The target is a DUF559 domain-containing protein from Micrococcales.

Target sequence: MSVPDALARMLSCRGPVDAIVAIDSALAGRLVTVEEIAARVRGPRQVGARLALRQADARSQSPIETVARLALMQAGLRVEPGVRIAGVGWVDLVVEGRVVVELDGFAYHSGRAEYREDRRRDRELVRQGYLVLRFTYEDVMRSPSMVVRAVQAVLTAQG

Starting minibinder sequence: QTVEFEVLGKSVRVRYDSLNASLLLREAIAEALADIDDDDDEDEDKEITEAYDKAMEAIRKAQ

A model of the two together, with the target as the first chain:
């Protein structure tokens, strides 16, 4: 079974989140193209798989990023992964153009320099008018719904 | 909360929540079109895609 065949089967037989995590990884690694997967989900019974495939995005470079992105998108929020913000650098997600979501990976740890840089980045984001939320690996992987509700609450509070 | 629309002559009514709107919308469209022969018809696939996008935009605005 080829990589595109396996990924297409996952879209049809597995939960969409697991399939898109695998697809994002394969796209980022250049193992497959969206077109190659799309060619395998044609036909009258594959409408759901074709619609789900549209949620894939190679800019999510880890499973935690894909899981968080999909949970937010599934709630109807507009999400942009892998955004570079002047004066800050790369942030994991920007939601509705207003909320920066930063995600700590599984093996996350910070030395003194990384800690100071994180604080500098946070101050600059706030200065530029962003709301900033940071979630741990456990937050995202154990409760994606909590991530969504936290972001929704912040967006609602700001009107 | 619900959204209602037509696609390829089929009525689709989706009861959704604030966490799973995209999934529930995809499932509802797929179920409504289960007996339609849409294999390899680009115009029909475009109509499906546009209906999905429009419904998701309505859901976004209602939130």
């Amino acid at each position: 079974m080829s990589v595109p065949d396996a990924l297409a089967r996952m879209l049809s037989c597995r939960g969409p989140v697991d399939a898109i995590v695998a697809i994002d990884s394969a796209l980022a690694g250049r193992l497959v193209t969206v077109e190659e997967i799309a060619a395998r989900v044609r036909g009258p019974r594959q409408v759901g798989a074709r619609l789900a495939l549209r949620q894939a995005d190679a800019r999510s470079q880890s499973p935690i990023e894909t899981v968080a992105r999909l949970a937010l998108m599934q709630a109807g929020l507009r999400v942009e992964p892998g955004v570079r913000i002047a004066g800050v650098g790369w942030v994991d997600l920007v939601v509705e153009g207003r909320v920066v979501v930063e995600l700590d990976g599984f093996a996350y740890h910070s030395g003194r320099a990384e800690y100071r840089e994180d604080r500098r980045r946070d101050r600059e984001l706030v200065r530029q008018g962003y709301l900033v939320l940071r979630f741990t690996y456990e937050d995202v992987m154990r409760s994606p719904s909590m991530v969504v509700r936290a972001v929704q609450a912040v967006l609602t509070a700001q009107g | 909360q619900t959204v209602e629309f037509e696609v390829l002559g089929k009525s689709v009514r989706v009861r959704y929540d604030s966490l799973n709107a995209s999934l529930l919308l995809r499932e509802a469209i797929a179920e409504a079109l289960a007996d339609i022969d849409d294999d390899d018809d680009e115009d029909e696939d475009k109509e499906i895609t546009e209906a999905y996008d429009k419904a998701m935009e309505a859901i976004r605005k209602a939130q």

Every structure and binding outcome here is a computational prediction, and nothing has been measured.

## Variant 1: A21I + A30E

Given A21I + A30E, the model expects essentially unaltered binding, so the starting design remains the parent sequence. Both positions lie in the binder's first helix. Ile21 keeps alanine's backbone hydrogen bond with target Gln74 and adds packing on Ala75, while Glu30 rests against target Val47 and Gly48, which alanine only grazes. Binder Glu27 gains a salt bridge with target Arg14, but binder Gln63 loses its hydrogen bond to target Ala75. Gains and losses may cancel.

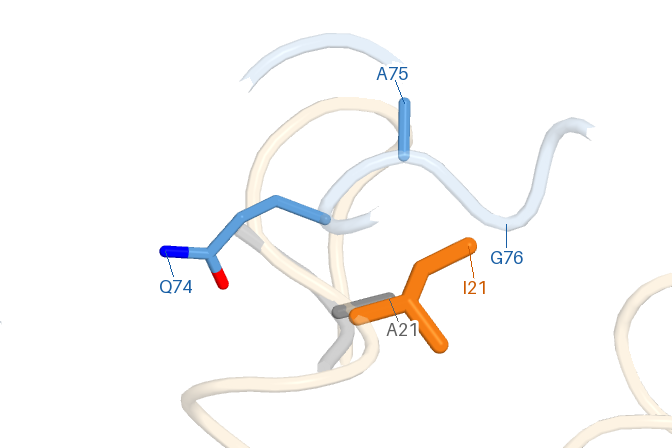
A21I beside target Gln74, Ala75 and Gly76, with the old side chain gray, the new one orange and the target's residues blue. Each close-up shows one of several predicted models, with close polar atoms joined by dashes; the discussion ignores those that don't recur across predictions.

## Variant 2: R26Y + D45F

Calculations indicate that R26Y + D45F strongly disfavors complex formation. In the first helix, binder Arg26 lies against target Leu51 and Ala52 and hydrogen bonds to Gln55. Tyrosine extends the packing to target Pro16 and Gly48 but drops the bond. In the second helix, Phe45 trades aspartate's salt bridge with target Arg50 for packing on Arg50 and Leu51. Either polar loss could be responsible.

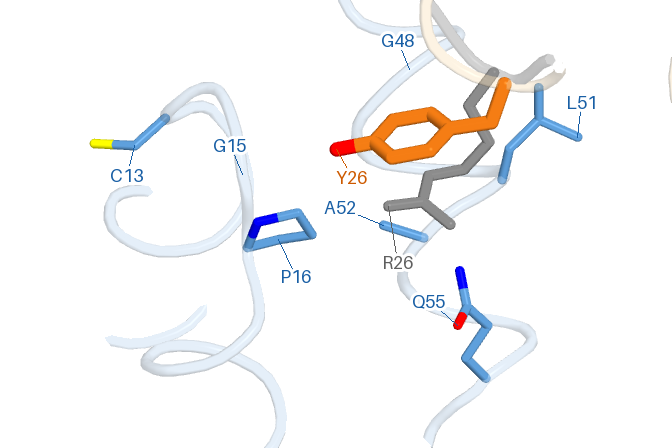
R26Y among target Pro16, Gly48, Leu51, Ala52 and Gln55.

## Variant 3: L19Y + L23I

The L19Y + L23I variant underperforms the parent sequence in predicted binding. Leu19, in the loop before the binder's first helix, sits against target Val148 and Arg149, and tyrosine also reaches Ser145. Ile23 meets target Gln74, whereas leucine merely brushes Pro16. These added contacts do not explain the decline.

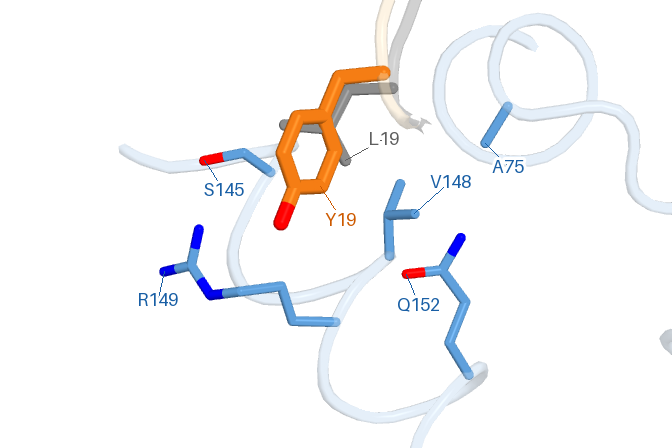
L19Y with target Ser145, Val148 and Arg149.

## Variant 4: R26Q + R60M

On this prediction, R26Q + R60M makes binding much weaker, and no reliable complex emerges. In the parent sequence, Arg60 of the second helix hydrogen bonds to the target's Gly76 backbone, packs against Gly76 and the like-charged Arg78, and forms a salt bridge with Glu96. Methionine cannot supply those polar interactions, and Gln26 may be too short to replace arginine along target Leu51 and Gln55.

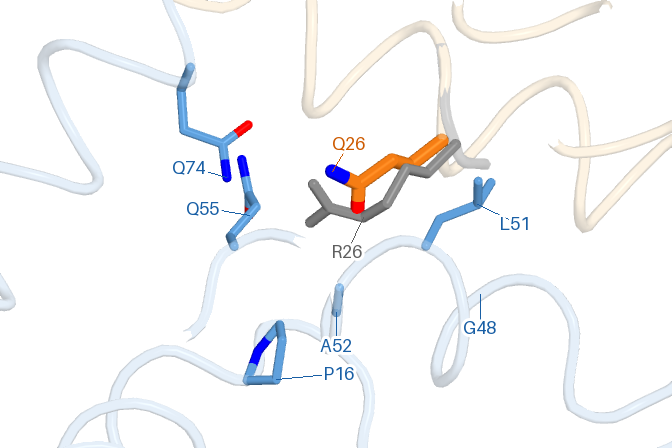
R26Q near target Leu51, Ala52 and Gln55.

## Variant 5: D39S + R60E + Q63E

Given D39S + R60E + Q63E, the model expects greatly diminished binding and cannot place the binder with confidence. The changes affect Asp39, which rests on target Gly43 and Pro44 from the loop between the helices, and the binder's C-terminal contacts with target Ala75 and Gly76. Glu60 might suit target Arg78, but it cannot donate arginine's hydrogen bond and could repel target Glu96.

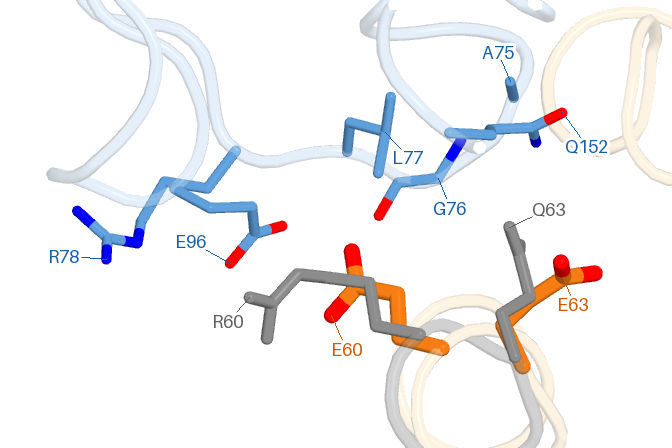
R60E and Q63E near target Ala75, Gly76, Arg78 and Glu96.

## Variant 6: A21S + I29F + I48L

Calculations indicate that A21S + I29F + I48L heavily disfavors association, leaving the bound arrangement uncertain. In the parent sequence, Ile29 and Ile48 reach target Leu51 from different helices, and Ile48 also touches target Val47. The replacements remain hydrophobic, so their shape may be the problem, although the polar Ser21 could contribute too.

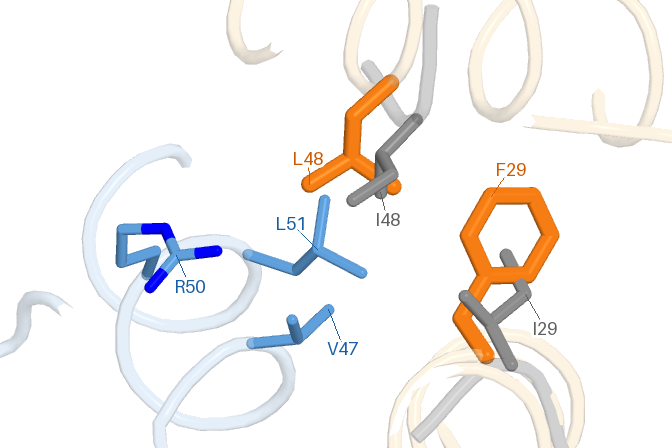
I48L and I29F around target Val47, Arg50 and Leu51.

## Variant 7: A21Y + I48V

The A21Y + I48V variant falls far below the parent sequence in predicted binding, with no dependable docking. Tyrosine adds a large ring where the binder's backbone meets target Gln74, and valine shortens the side chain covering target Val47 and Leu51. Crowding at one site and a gap at the other are both plausible.

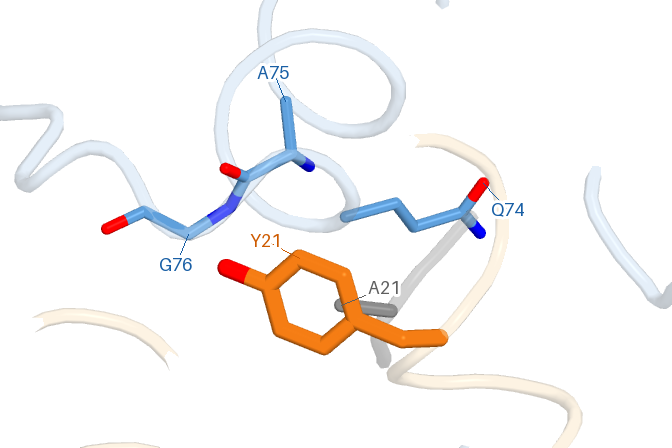
A21Y beside target Gln74, Ala75 and Gly76.

## Variant 8: S18F + L19T + R60E

On this prediction, S18F + L19T + R60E weakens binding sharply, and again no trustworthy complex forms. Phe18 adds bulk at the binder's backbone hydrogen bond to target Gln152, and Thr19 offers target Val148 less hydrophobic surface than leucine. R60E is shared with variant 5, which makes the charge reversal a suspect without isolating it.

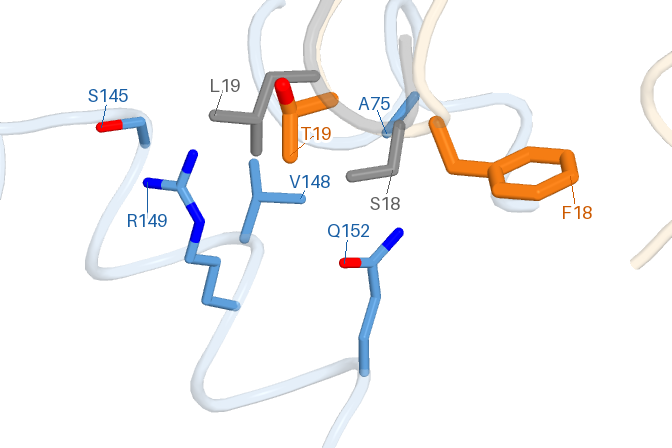
L19T and S18F near target Val148, Arg149 and Gln152.

## Variant 9: S18P + A30E + D45W

Given S18P + A30E + D45W, the model expects improved binding, and this variant becomes the parent sequence. Glu30 packs on target Arg45 and Gly48 and hydrogen bonds to the Gly48 backbone, near the start of a helix, where negative charge is often welcome. Trp45 gives up the salt bridge with target Arg50 and lays its broad ring against Arg50 and Leu51. Pro18 makes only glancing contact, losing serine's bond to target Gln152. The gain probably comes from positions 30 and 45, though neither is tested alone.

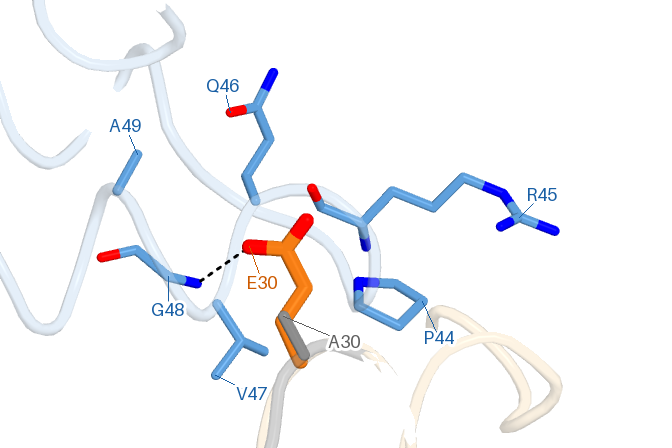
A30E beside target Arg45, Val47 and Gly48.

## Variant 10: R26D + I36V

Calculations indicate that R26D + I36V disfavors complex formation. The short Asp26 scarcely reaches target Leu51 and Ala52 and loses the hydrogen bond to Gln55. Binder loop residue 36 only skims target Pro44 before and after, so losing arginine is the likelier cause.

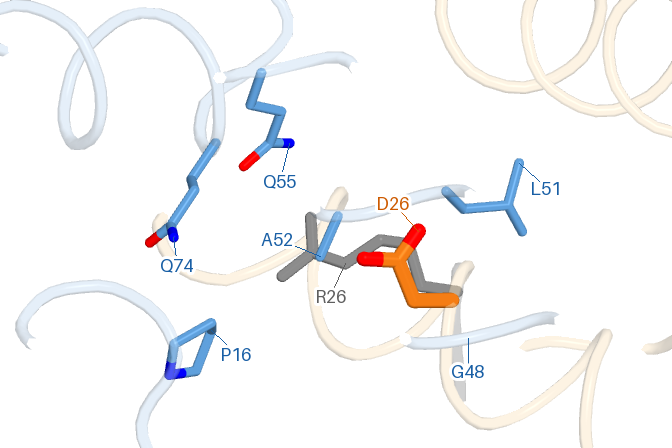
R26D near target Gly48, Leu51, Ala52 and Gln55.

## Variant 11: R26Y + I48L + E57D

The R26Y + I48L + E57D variant trails the parent sequence badly in predicted binding, and its placement is unreliable. Tyr26 and Leu48 both reshape the surface facing target Leu51. Asp57, in the second helix, keeps glutamate's charge but may lack the reach for its salt bridge with target Arg78.

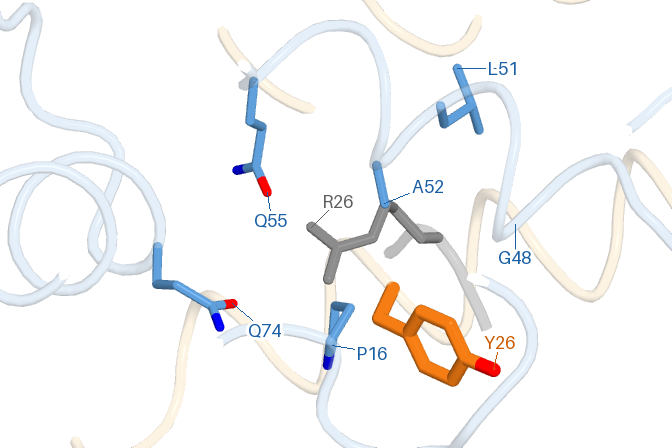
R26Y near target Leu51, Ala52 and Gln55, with the variant laid onto the earlier design's pose.

## Variant 12: R26Y + Q63T

On this prediction, R26Y + Q63T makes binding far weaker. Here Tyr26 preserves both the packing on target Leu51 and Ala52 and the hydrogen bond to Gln55. The visible losses are at the C-terminus: the shorter Thr63 lacks glutamine's bonds to target Ala75 and Gln152, and binder Arg60 stops packing on target Arg78. Tyrosine may still share the blame, since every variant carrying it at position 26 fares poorly.

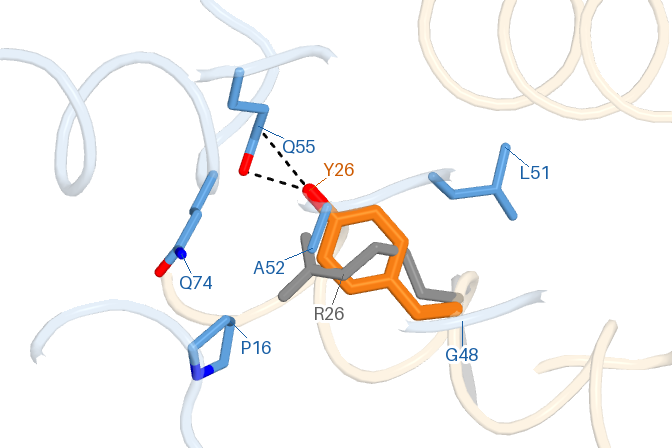
R26Y with target Leu51, Ala52 and Gln55.

## Variant 13: A21I + D39V

Given A21I + D39V, the model expects better binding, and both changes enter the parent sequence. Asp39 has no steady partner by this stage, whereas valine settles onto target Gly43, Pro44 and Val47, a nonpolar patch suited to a small hydrophobic group. Ile21 again adds packing on target Ala75, while binder Arg60 loses its packing on target Arg78. Variant 1 carries A21I without a net gain, hinting that valine matters more, though the backgrounds differ.

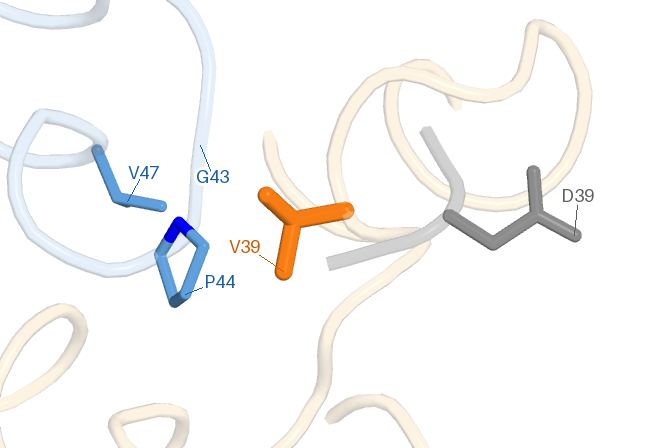
D39V with target Gly43, Pro44 and Val47, with the old binder laid onto the new pose.

## Variant 14: N20M + R60N

Calculations indicate that N20M + R60N strongly disfavors binding, with no well-defined complex. Binder loop residue Asn20 hardly touches target Gln74, and in this parent sequence Arg60 merely sits near the like-charged target Arg78. Those contacts do not explain so large a loss, although it matches the other variants that replace Arg60.

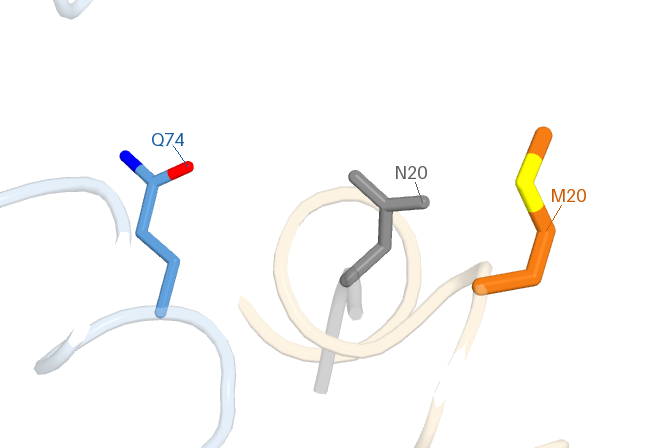
N20M near target Gln74, with the variant laid onto the earlier design's pose.

## Variant 15: I21Y + R26L

The I21Y + R26L variant greatly underperforms the parent sequence in modelled binding. The binder shifts: Tyr21 loses hold of target Gln74 and Ala75, and Leu26 lands on target Asp122 and Arg123. Binder Glu30 and Val39 also shed contacts. A bulky ring at position 21 and a side chain unable to hydrogen bond at 26 may each help dislodge the first helix.

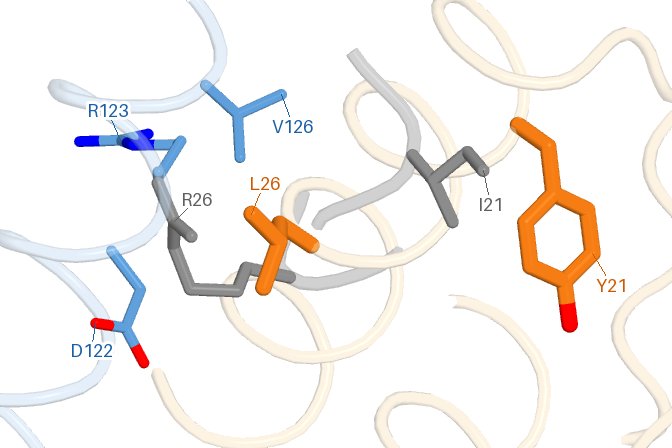
R26L and I21Y with target Asp122, Arg123 and Val126, with the old binder laid onto the new pose.

## Variant 16: L23I + Q63R

On this prediction, L23I + Q63R makes binding stronger, and the pair is carried into the parent sequence. Ile23 packs on target Gln74, where leucine has no stable contact. Arg63 keeps glutamine's hydrogen bond to the target's Ala75 backbone, and its long, charged side chain may be a better donor. L23I also occurs in variant 3, which fares worse, so its benefit is uncertain.

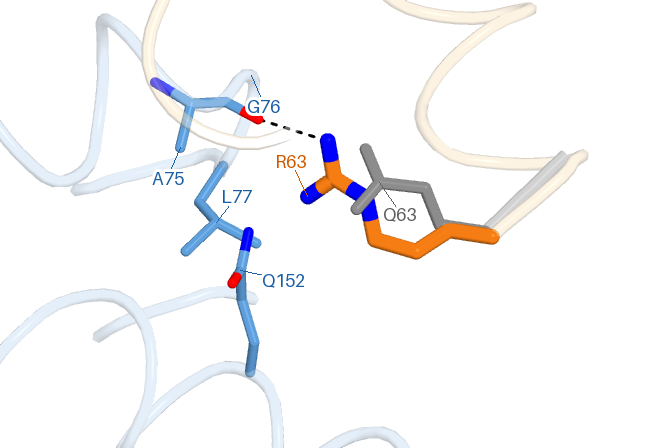
Q63R near target Ala75, Gly76 and Gln152.

## Variant 17: E30A + W45F

Given E30A + W45F, the model expects diminished binding. Ala30 gives up the hydrogen bond to target Gly48 and most of the surrounding packing. Phe45 still covers target Arg50 and Leu51, though with a smaller ring, and binder Met56 loses contact with target Gly76. This supports the reading of variant 9 without separating the two positions.

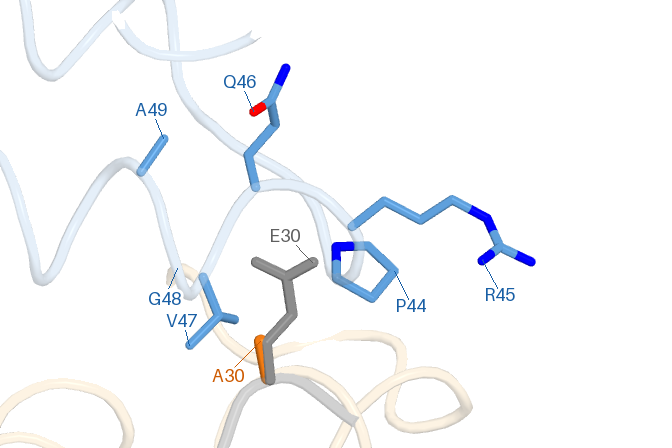
E30A beside target Arg45, Val47 and Gly48.

## Variant 18: T49H + R60Y

Calculations indicate that T49H + R60Y severely disfavors complex formation. In the second helix, His49 packs on target Arg54 just as threonine does. Tyr60 touches target Arg78 and hydrogen bonds to Glu96, but abandons arginine's contacts with Gly76. Binder Leu33, Trp45 and Ile48 gain packing on target Val47, while binder Val39 and Asp40 lose contacts along that end of the site. The new interactions apparently fail to compensate.

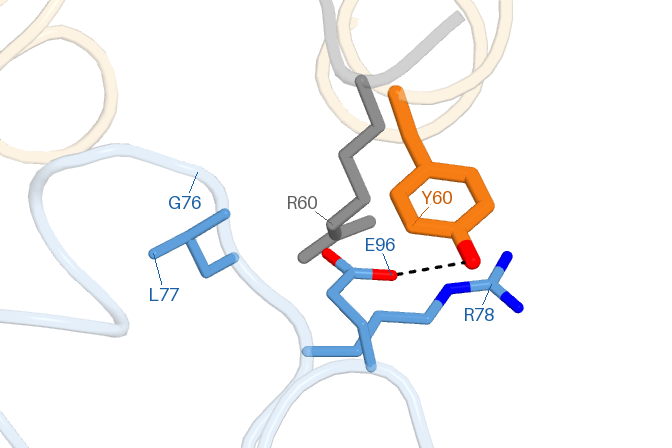
R60Y among target Gly76, Arg78 and Glu96.

## The resulting design

The best design is variant 16, which carries S18P + A21I + L23I + A30E + D39V + D45W + Q63R. It is predicted to bind far better than the starting design, with a confidently modelled interface.

Final sequence: QTVEFEVLGKSVRVRYDPLNISILLREAIEEALADIDDVDDEDEWKEITEAYDKAMEAIRKAR

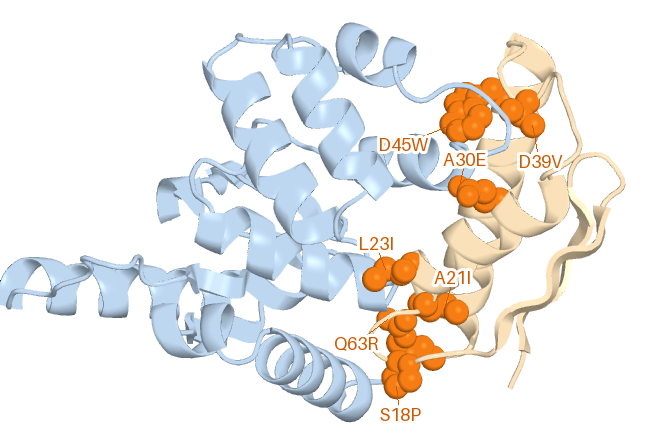
The whole final complex, with the target pale blue, the binder pale orange and side chains that differ from the start as orange spheres.

## What the target wants

The predictions favor a hydrophobic cluster around target Leu51, built from binder Ile29, Trp45, Ile48, Tyr52 and the long stem of Arg26. Arg26 also hydrogen bonds to target Gln55 and Gln74. Next to this cluster, they favor glutamate at binder position 30 for the target's Gly48 backbone and a small hydrophobic residue at 39 for target Gly43, Pro44 and Val47. Binder Asp40 and Asp53 provide negative charges for target Arg50 and Arg54.

Around target Gln74 to Gly76, backbone recognition is prominent. Binder Leu19, Ile21 and Ser22 form backbone hydrogen bonds there, with isoleucines at 21 and 23 adding compact packing. The favored residues at 60 and 63 are long hydrogen-bond donors, arginine in both cases, reaching the target's backbone at Gly76 and Ala75.

The predictions argue against replacing binder Arg26, Arg60 or Ile48, placing tyrosine at 21, or putting a short or acidic residue at 63. Every such variant loses ground, though always alongside other changes. Extra packing alone does not guarantee better predicted binding, and it is most promising when the existing hydrogen bonds and hydrophobic cluster stay intact.